# Tuning a nanobody against a glyoxalase-like domain, swap by swap

The target here is a glyoxalase-like domain-containing protein from Actinomycetes, and the binder is a nanobody. The site is awkward because it mixes chemistries. Target Val33, Leu37 and Val39 offer a greasy surface, but charged Glu7, Arg29 and Arg46 sit around it, and the strand running through Trp30, Gly31 and Ser32 has backbone groups that want hydrogen-bonding partners. A binder has to cover the grease without stranding the charges or the backbone.

Every structure and every effect below is computed: each outcome rests on how a structure prediction model scored the interface, not on a measurement. Whether any of these designs really binds is unknown.

Target sequence: MRMLIQEIMIDSESPADLARFWASLMGCRWGSVNADLAVVAAAPIRIAFQRVPEPKQVKNRLHLDVQVADAGEACASAIDLGARRAGREELNETGDGYVVMIDPEGNEFCFVVDNDGGWERLAAESLSQN

Starting binder sequence: QVQLVESGGGVVQPGRSLRLSCAASGSISSFYLIGWYRQAPGKQRELVASIFSHRGRRNYADSVKGRFTISRDNSKNTMYLQMNSLKPEDTAVYYCYAFDLDELVLEESDADNYWGQGTQVTVSS

Predicted starting complex, target first:
């Protein structure tokens, strides 16, 4: 039996606003399905946001690692859209590594810079074993 | 473009049942979400029930849980709302609704959606 992840569903206090943040950040198409549901056509997988009444209380157990070419530019763009730095990062001399960010609803995520191509080599190796 | 046409509305006494139908001119299995909204006079349009076309997950407003059931027949491109134990508070115009992922946009403005023309349901003594 083949199993596929169709989309990632994220709980949100304000689905349209949070979807707009992520869509604007990643340059993706998006839309509000109704007051309780919004969708972002992110690659490689669609991200949806469903309304819940409770705010985020604890650190999220799932993180999105968003690959970008430059951490400084990505962080500046995210901050302009309403994110903030979490304060934790590890970048090497070539600018590769990660920066932990916090989205407008307090969800932790990372920008990942992989200009040395390590992630793409690992992904290609995994697919070639099938 | 897809057209949605509701039928089955009418006047009924409290406690009775009605079944609404929504016929689509295109395939309902291609939509991301299909559902029913209603609008009572002087109130905002509210979600009543919805179903994800591809996964079948159903959602209901709290005010109708246990009384209303959404269903679909993909071969007839029709979705249904079975409304049991009707109350005067259920009086409203009921609208068929659909959302297509092809309507997603790059712009700051929201995507447009598909709506039916509405069918009146009146629950009175």
């Amino acid at each position: 039996m083949r199993m596929l992840i169709q989309e990632i569903m994220i709980d949100s206090e304000s689905p349209a606003d949070l979807a707009r943040f992520w869509a604007s950040l990643m340059g993706c198409r998006w839309g509000s399905v109704n007051a309780d549901l919004a969708v972002v056509a992110a690659a490689p997988i669609r991200i949806a946001f469903q309304r819940v009444p409770e705010p985020k209380q604890v650190k999220n157990r799932l993180h999105l690692d968003v690959q970008v070419a430059d951490a400084g530019e990505a962080c500046a763009s995210a901050i302009d859209l309403g994110a903030r730095r979490a304060g934790r990062e590890e970048l090497n001399e070539t600018g590769d590594g990660y920066v932990v960010m916090i989205d407008p609803e307090g969800n932790e995520f990372c920008f990942v810079v992989d200009n040395d191509g390590g992630w793409e080599r690992l992904a290609a190796e995994s697919l070639s074993q099938n | 473009q897809v057209q949605l046409v509701e039928s089955g509305g009418g006047v009924v006494q409290p406690g009775r049942s009605l079944r609404l139908s929504c016929a689509a001119s295109g395939s309902i299995s291609s939509f991301y979400l299909i559902g029913w909204y209603r609008q009572a006079p002087g109130k905002q349009r509210e979600l009543v029930a919805s179903i994800f076309s591809h996964r079948g997950r159903r959602n209901y407003a709290d005010s109708v849980k246990g009384r209303f059931t959404i269903s679909r027949d993909n071969s007839k491109n029709t979705m249904y709302l079975q409304m049991n134990s009707l109350k005067p508070e259920d009086t409203a115009v009921y609208y068929c609704y659909a959302f297509d992922l092809d309507e997603l946009v790059l712009e700051e403005s929201d995507a447009d959606n598909y709506w039916g023309q509405g069918t009146q349901v009146t629950v009175s003594s």

Binder numbering simply counts along the chain, not by an antibody scheme. Each trial was compared with the template, meaning the best design so far.

## Trial 1: Phe52 to Trp, Arg57 to Leu, Tyr97 to Leu, Leu101 to Asn

In the starting design, the binder's Phe52 (CDR2) lay against target Leu37, and Arg57 (CDR2) grazed Gln50. In CDR3, the Tyr97 side chain hydrogen-bonded to the backbone of target Val33, and Leu101 covered Arg46.

After these four swaps, the binder was predicted to hold on to the target more loosely than the template did, so the template stayed put. The predicted complex was too uncertain to read new contacts from. Losing the Tyr97 hydroxyl and putting a polar Asn at 101 may both have hurt, but the trial can't separate them.

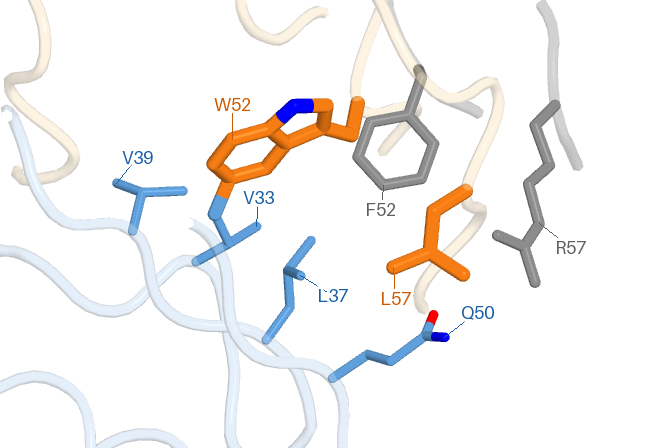
Close-up of Phe52 to Trp and Arg57 to Leu, with the old side chains in gray, the new ones in orange and target Val33, Leu37, Val39 and Gln50 in blue. Dashes in these pictures mark polar contacts in a single prediction; the discussion ignores those that don't recur across predictions.

## Trial 2: Phe99 to Ile, Leu104 to Val

Both positions are in CDR3. Phe99 rested on target Ser32 and Val33. Leu104 covered Arg29, Trp30, Gly31 and Val39, while its backbone hydrogen-bonded to Arg29.

With both swaps in place, the binder likely bound more loosely, according to the prediction, and the template was kept. No reliable new contacts could be read. Both replacements are hydrophobic but smaller, so a plausible reason is that they filled the surface less well.

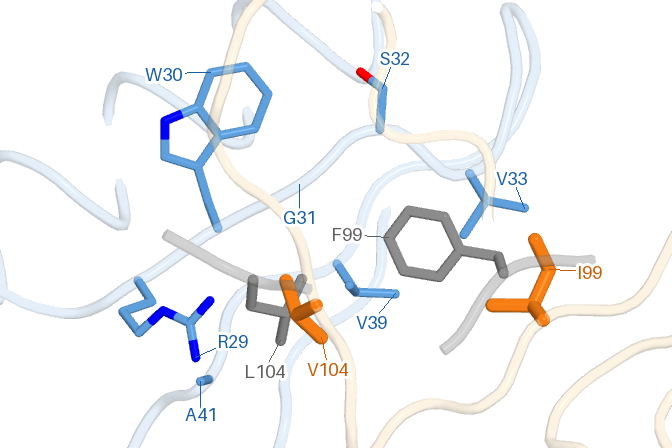
Close-up of Leu104 to Val and Phe99 to Ile, with target Arg29, Trp30, Gly31, Ser32, Val33, Val39 and Ala41.

## Trial 3: Phe99 to Val, Asp110 to Leu

Phe99 came up again, still resting on target Ser32 and Val33. Its partner in this trial, Asp110 (CDR3), had no steady contact with the target.

The double variant was predicted to lose affinity for the target, and the template didn't change. Again the predicted placement was too unsure to interpret. Val is much smaller than Phe and has no ring, which may have left target Val33 less covered, though the Asp110 swap could have contributed.

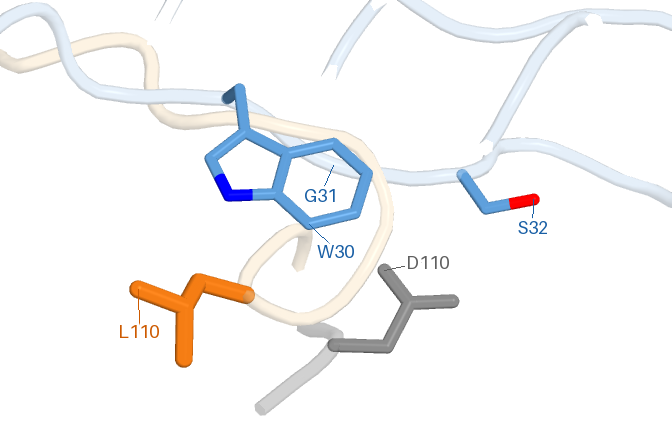
Close-up of Asp110 to Leu, the variant laid onto the earlier design's pose, with target Trp30, Gly31 and Ser32.

## Trial 4: Leu101 to Ile, Leu106 to Ile, Glu108 to Ile

All three residues are in CDR3. Leu101 lay over target Arg46, Leu106 sat against Cys28 and Arg29, and Glu108 came only loosely near Arg20.

For binding to the target, this combination was predicted to be detrimental, and it was not carried forward. The new side chains had no dependable position. Glu108 to Ile removed a negative charge near a positive one, but that contact was slight, so the cause remains open.

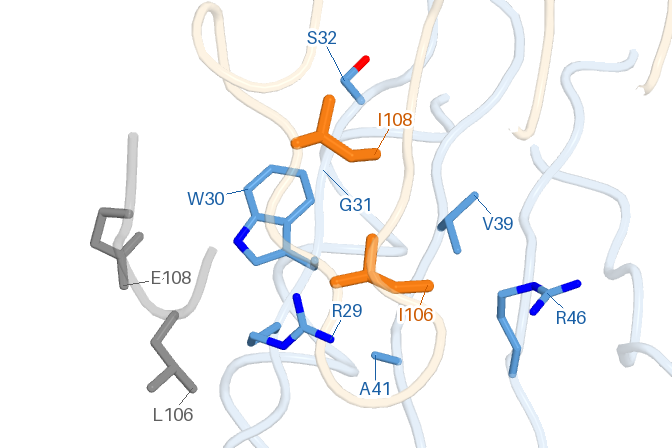
Close-up of Leu106 to Ile and Glu108 to Ile, the variant laid onto the earlier design's pose, with target Arg29, Trp30, Gly31, Ser32, Val39, Ala41 and Arg46.

## Trial 5: His54 to Gly, Leu106 to Pro, Glu108 to Gly

His54 (CDR2) hydrogen-bonded to target Gln6 and lay against it. Leu106 and Glu108 were as before: the first on Cys28 and Arg29, the second near Arg20.

Predicted affinity for the target after these swaps: improved. This became the new template. Gly54 now only grazed Gln6. Pro106 stayed on Arg29 and made a backbone hydrogen bond to Trp30, while neighboring Glu107 lost its own. Gly108 skimmed Trp30 and Gly31. That is roughly an even trade, so the contacts don't explain the gain.

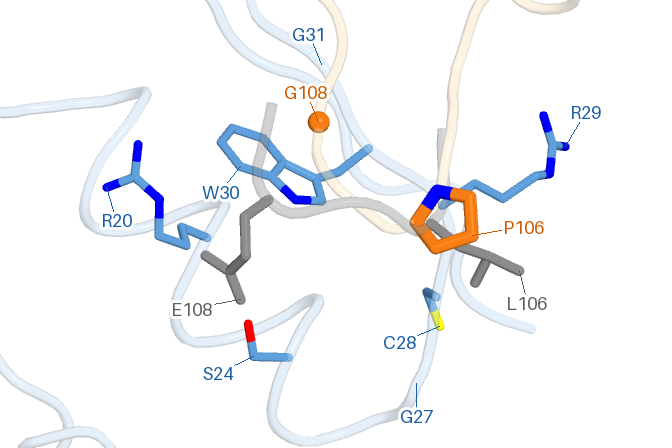
Close-up of Leu106 to Pro and Glu108 to Gly, with target Arg20, Ser24, Gly27, Cys28, Arg29, Trp30 and Gly31.

## Trial 6: Ser109 to Gly

Ser109 (CDR3) worked through its backbone, pairing with the backbones of target Trp30 and Ser32.

If this swap were made, binding would probably be untouched, the prediction said, and the template stayed as it was. Gly109 kept the pairing with Ser32 but not with Trp30. Leu104 gained Val39, while Tyr97 lost its hydrogen bond to Val33, Phe99 lost Ser32 and Pro106 lost its bond to Trp30. The contacts alone would suggest a loss, and they don't show why none was predicted.

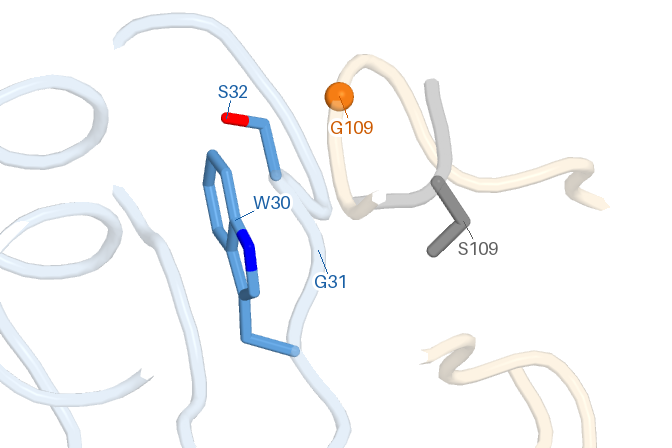
Close-up of Ser109 to Gly, with target Trp30, Gly31 and Ser32.

## Trial 7: Arg55 to Ser, Val105 to Thr, Pro106 to Tyr, Ser109 to Gly

Ser109 to Gly returned, now in company. Arg55 (CDR2) barely reached target Gln6. Val105 (CDR3) paired backbone to backbone with Trp30, and Pro106 sat on Arg29 with a backbone bond to Trp30.

After these swaps, the binder was predicted to hold on to the target more tightly than the template did, so all four were carried forward. Thr105 kept the backbone pairing, and Ser55 touched Gln6 as lightly as Arg55 had. Tyr106 spread over Gly27, Cys28 and Arg29. Elsewhere, Arg57 gained a hydrogen bond to Gln50. The larger aromatic side chain at 106 may have helped by covering more surface, but the trial doesn't isolate it.

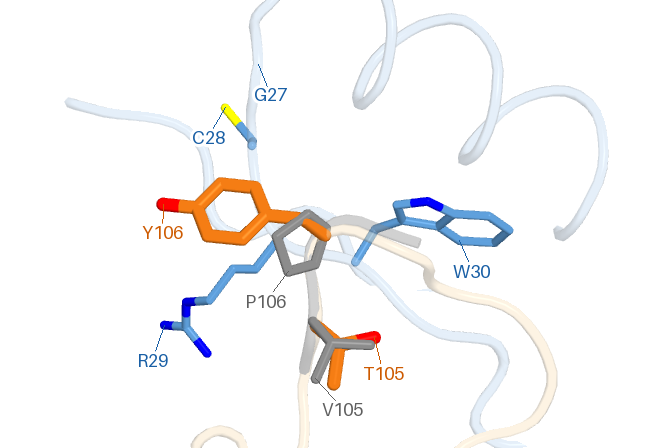
Close-up of Pro106 to Tyr and Val105 to Thr, with target Gly27, Cys28, Arg29 and Trp30.

## Trial 8: Leu104 to Arg

This was a single swap at the CDR3 residue that lay across target Arg29, Trp30, Gly31 and Val39 and hydrogen-bonded to Arg29 through its backbone.

The variant likely bound far more loosely, by prediction, and the template was retained. The model could no longer place the interface with confidence. Arg104 would put a positive charge close to target Arg29, also positive, and would replace a greasy side chain with a charged one. Repulsion is a reasonable inference.

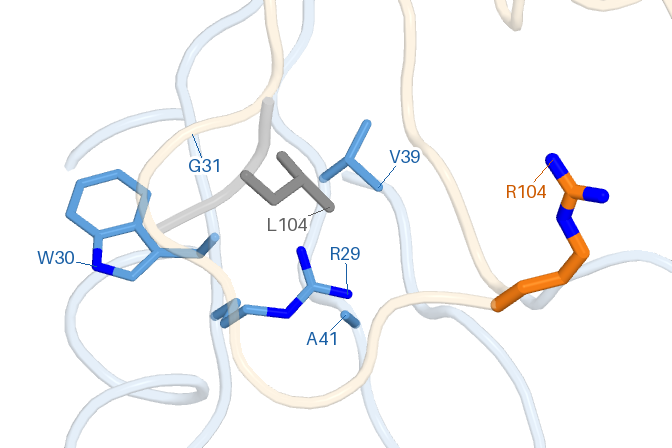
Close-up of Leu104 to Arg, the variant laid onto the earlier design's pose, with target Arg29, Trp30, Gly31, Val39 and Ala41.

## Trial 9: Leu33 to Val, Asp112 to Ala

The binder's Leu33 (CDR1) only brushed target Val33, Asn34 and Leu37. Asp112 (CDR3) had no steady contact.

This pair was predicted to gain affinity for the target, and it became the new template. Val33 on the binder still only brushed target Val33, and Ala112 stayed clear of the target. The neighbors moved more: Phe99 now reached Gly31 and Ser32, and Leu101 reached Val39, while Arg57 lost its bond to Gln50 and Leu104 lost Val39. A smaller residue at 33 may have let the neighbors settle better, but Asp112 changed too.

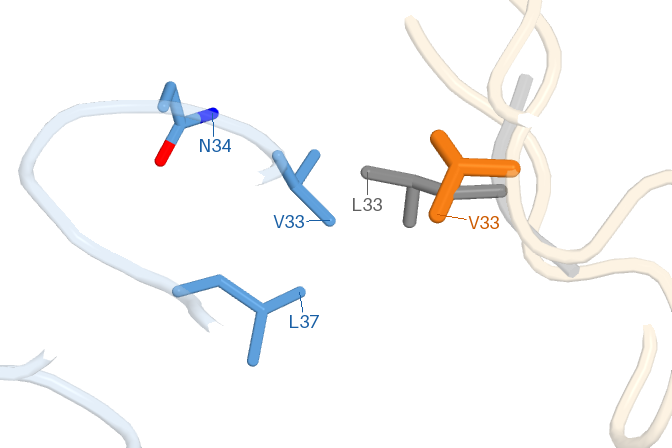
Close-up of Leu33 to Val, with target Val33, Asn34 and Leu37.

## Trial 10: Tyr32 to Ser

Tyr32 (CDR1) hydrogen-bonded to target Glu7 and lay against Glu7, Val33, Val39 and Arg46.

For binding to the target, this swap was predicted to be strongly detrimental, so Tyr32 stayed in the template. Ser32 had no steady contact at all. Phe99 also lost Gly31, and Leu104 lost its backbone bond to Arg29. Ser keeps a hydroxyl but has no ring, so it was probably too small to cover this surface.

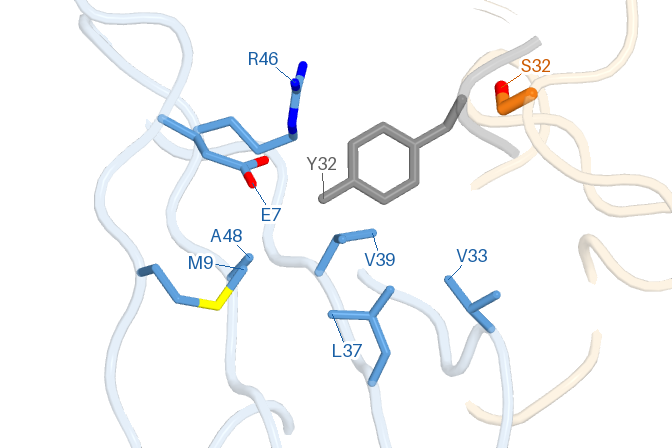
Close-up of Tyr32 to Ser, with target Glu7, Met9, Val33, Leu37, Val39, Arg46 and Ala48.

## Trial 11: Tyr97 to Ser

Tyr97 (CDR3) lay on target Val33, and its side chain hydrogen-bonded to that residue's backbone.

Predicted affinity for the target after this swap: improved, and Ser97 entered the template. Ser97 itself touched nothing steadily. Instead, the binder's Val33 now sat against target Val33, and the Asn113 side chain hydrogen-bonded to the same residue's backbone. The smaller Ser probably made room for these two to take over.

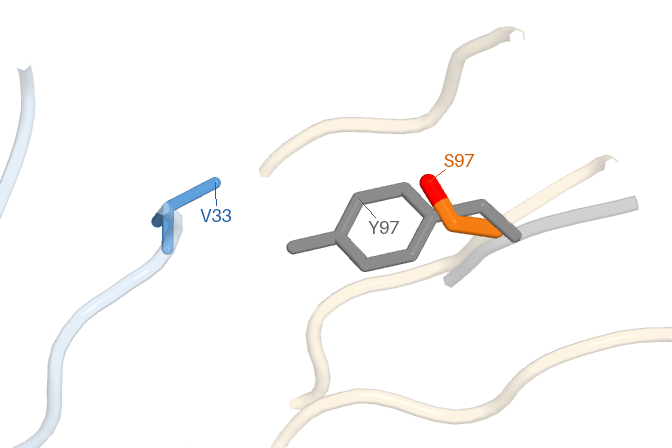
Close-up of Tyr97 to Ser, with target Val33.

## Trial 12: Gly54 to Lys, Phe99 to His, Asp110 to Leu

Gly54 just grazed target Gln6, Phe99 covered Gly31, Ser32 and Val33, and Asp110 grazed Ser32.

If these swaps were made, binding would probably be compromised, the prediction said, and they were dropped. Lys54 did settle on Gln6, and Arg57 regained its bond to Gln50. But His99 kept only Val33, the binder's Val33 came off target Val33, and the Asn113 bond to Ser32 and the Leu104 backbone bond to Arg29 were gone. His is smaller and more polar than Phe, which may suit this greasy spot less well.

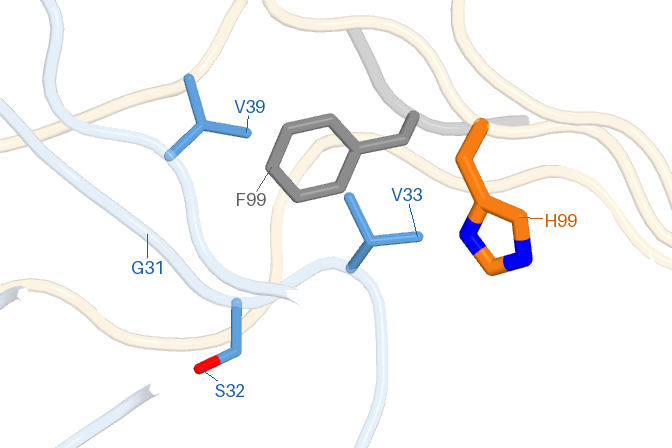
Close-up of Phe99 to His, with target Gly31, Ser32, Val33 and Val39.

## Trial 13: Tyr32 to Arg

Tyr32 still held target Glu7 by a hydrogen bond and covered Val33, Val39 and Arg46.

After this swap, the binder was predicted to hold on to the target far more loosely than the template did, and the template stood. No trustworthy contacts emerged for Arg32. A positive charge might have suited Glu7, but it would also have sat near positive Arg46 and two valines, which may have outweighed that.

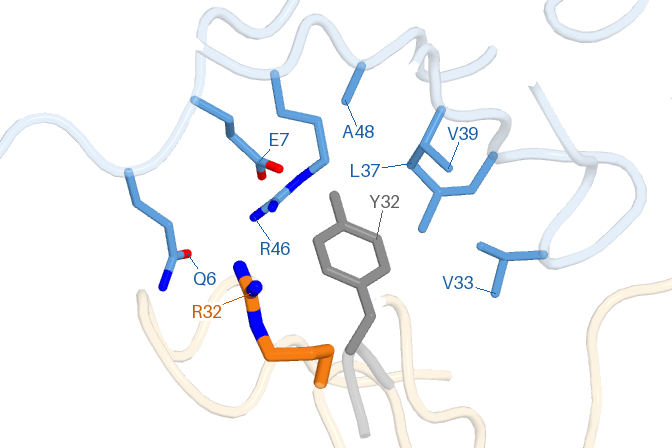
Close-up of Tyr32 to Arg, with target Gln6, Glu7, Val33, Leu37, Val39, Arg46 and Ala48.

## Trial 14: Val33 to Ile, Phe99 to Tyr, Leu104 to Phe, Gly108 to Trp

The binder's Val33 lay on target Val33, and Phe99 on Gly31, Ser32 and Val33. Leu104 covered Arg29 and Trp30 with a backbone bond to Arg29, and Gly108 skimmed Trp30 and Gly31.

This variant likely bound far more loosely, by prediction, and none of it was kept. The interface could not be placed reliably. Every swap added bulk, so crowding is a fair guess, with no way to say where.

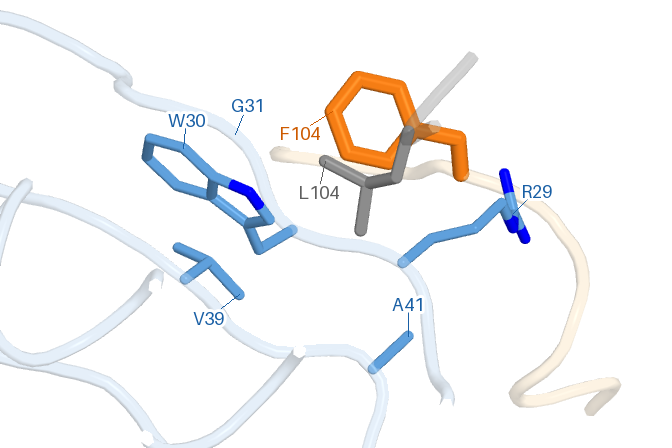
Close-up of Leu104 to Phe, with target Arg29, Trp30, Gly31, Val39 and Ala41.

## Trial 15: Tyr32 to Val

The same Tyr32 contacts were at stake: the hydrogen bond to target Glu7, and the cover over Glu7, Val33, Val39 and Arg46.

The variant was predicted to lose a great deal of affinity for the target, and the template was unchanged. Val32 only grazed Val39 and Arg46. Phe52 moved onto Glu7 and Phe99 onto Val39, but Asn113 lost its bond to Val33. Val is greasy but small, and it can't replace the hydrogen bond to Glu7.

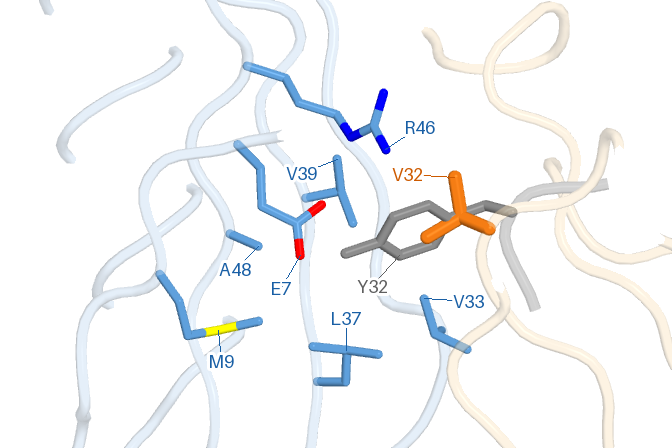
Close-up of Tyr32 to Val, with target Glu7, Met9, Val33, Leu37, Val39, Arg46 and Ala48.

## Trial 16: Leu101 to Asn

Leu101 (CDR3) lay against target Val39 and Arg46. Asn had been tried here in the first trial, but only alongside other swaps.

For binding to the target, this swap alone was predicted to be strongly detrimental, and Leu101 stayed. The model gave no firm position for Asn101. Polar Asn is probably a poor match for target Val39.

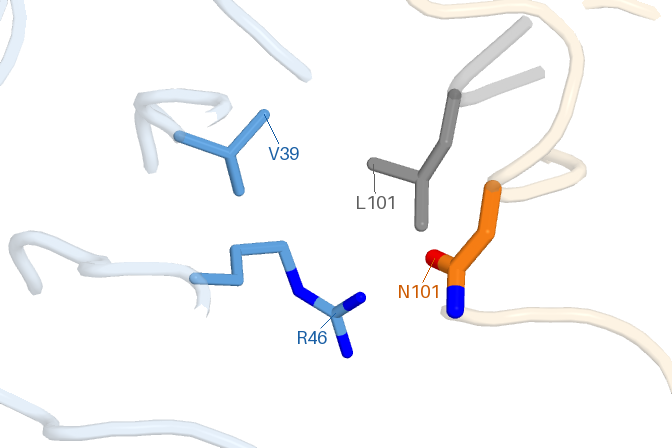
Close-up of Leu101 to Asn, with target Val39 and Arg46.

## Trial 17: Tyr32 to Phe, Gly54 to Lys, Thr105 to Ser

Tyr32 had its usual contacts with target Glu7, Val33, Val39 and Arg46. Gly54 grazed Gln6, and Thr105 paired with the Trp30 backbone.

Predicted affinity for the target after these swaps: greatly reduced, so the template held. Phe32 kept only Val39. Lys54 settled on Gln6, and Ser105 kept the backbone pairing. Phe has the ring but not the hydroxyl, so the lost bond to Glu7 is a likely contributor, though the three swaps came together.

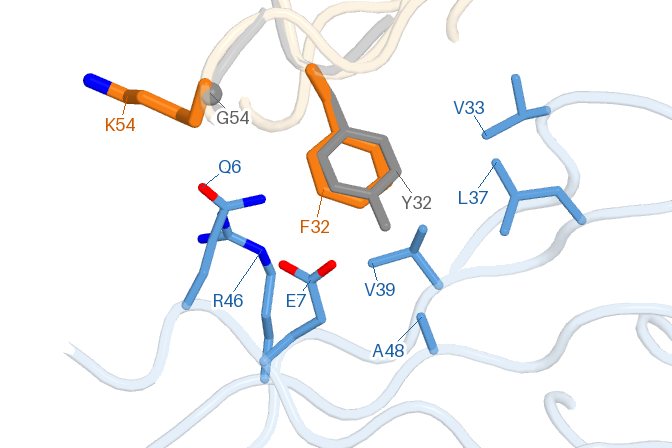
Close-up of Tyr32 to Phe and Gly54 to Lys, with target Gln6, Glu7, Val33, Leu37, Val39, Arg46 and Ala48.

## Where it ended up

The best design overall was the one from trial 11, predicted to bind far better than the starting design.

Final binder sequence: QVQLVESGGGVVQPGRSLRLSCAASGSISSFYVIGWYRQAPGKQRELVASIFSGSGRRNYADSVKGRFTISRDNSKNTMYLQMNSLKPEDTAVYYCSAFDLDELTYEGGDAANYWGQGTQVTVSS

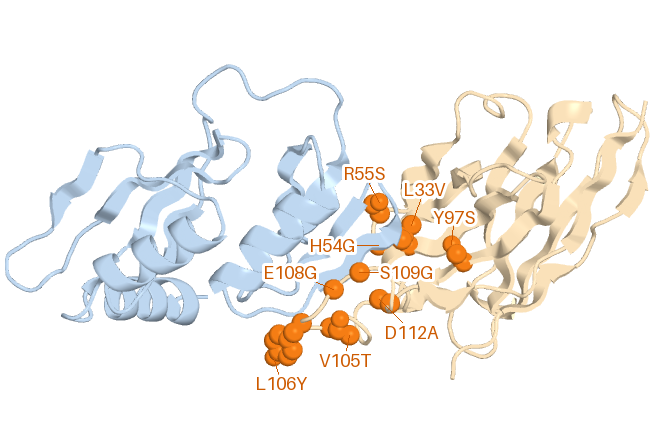
The whole final complex, with the target in pale blue, the binder in pale orange and the side chains that differ from the start as orange spheres.

## What this target wants from a binder

The predictions favor Tyr at 32 most clearly. It pairs a ring over target Val33 and Val39 with a hydrogen bond to Glu7, and Ser, Val and Arg each failed there alone. Phe also fared badly, but in company.

They favor a greasy Leu at 101, against target Val39 and Arg46: Asn was strongly disfavored on its own, and Ile did poorly in a group. Leu also looks best at 104, by Arg29 and Trp30. Avoid a positive charge there; Val and Phe lost too, but only in combinations. Keep Phe at 99, over Gly31, Ser32 and Val33, since every replacement came in a losing group.

Small residues seem welcome where they let neighbors in. Ser at 97 earned that by itself, while Val at 33 and Gly at 108 only came in winning groups. Tyr at 106, over Gly27, Cys28 and Arg29, is promising but not isolated. Gly at 109 looked neutral alone. Finally, protect the backbone pairing with Trp30 and Ser32, and don't count on Lys54: it reached Gln6 in both its trials, and both groups lost.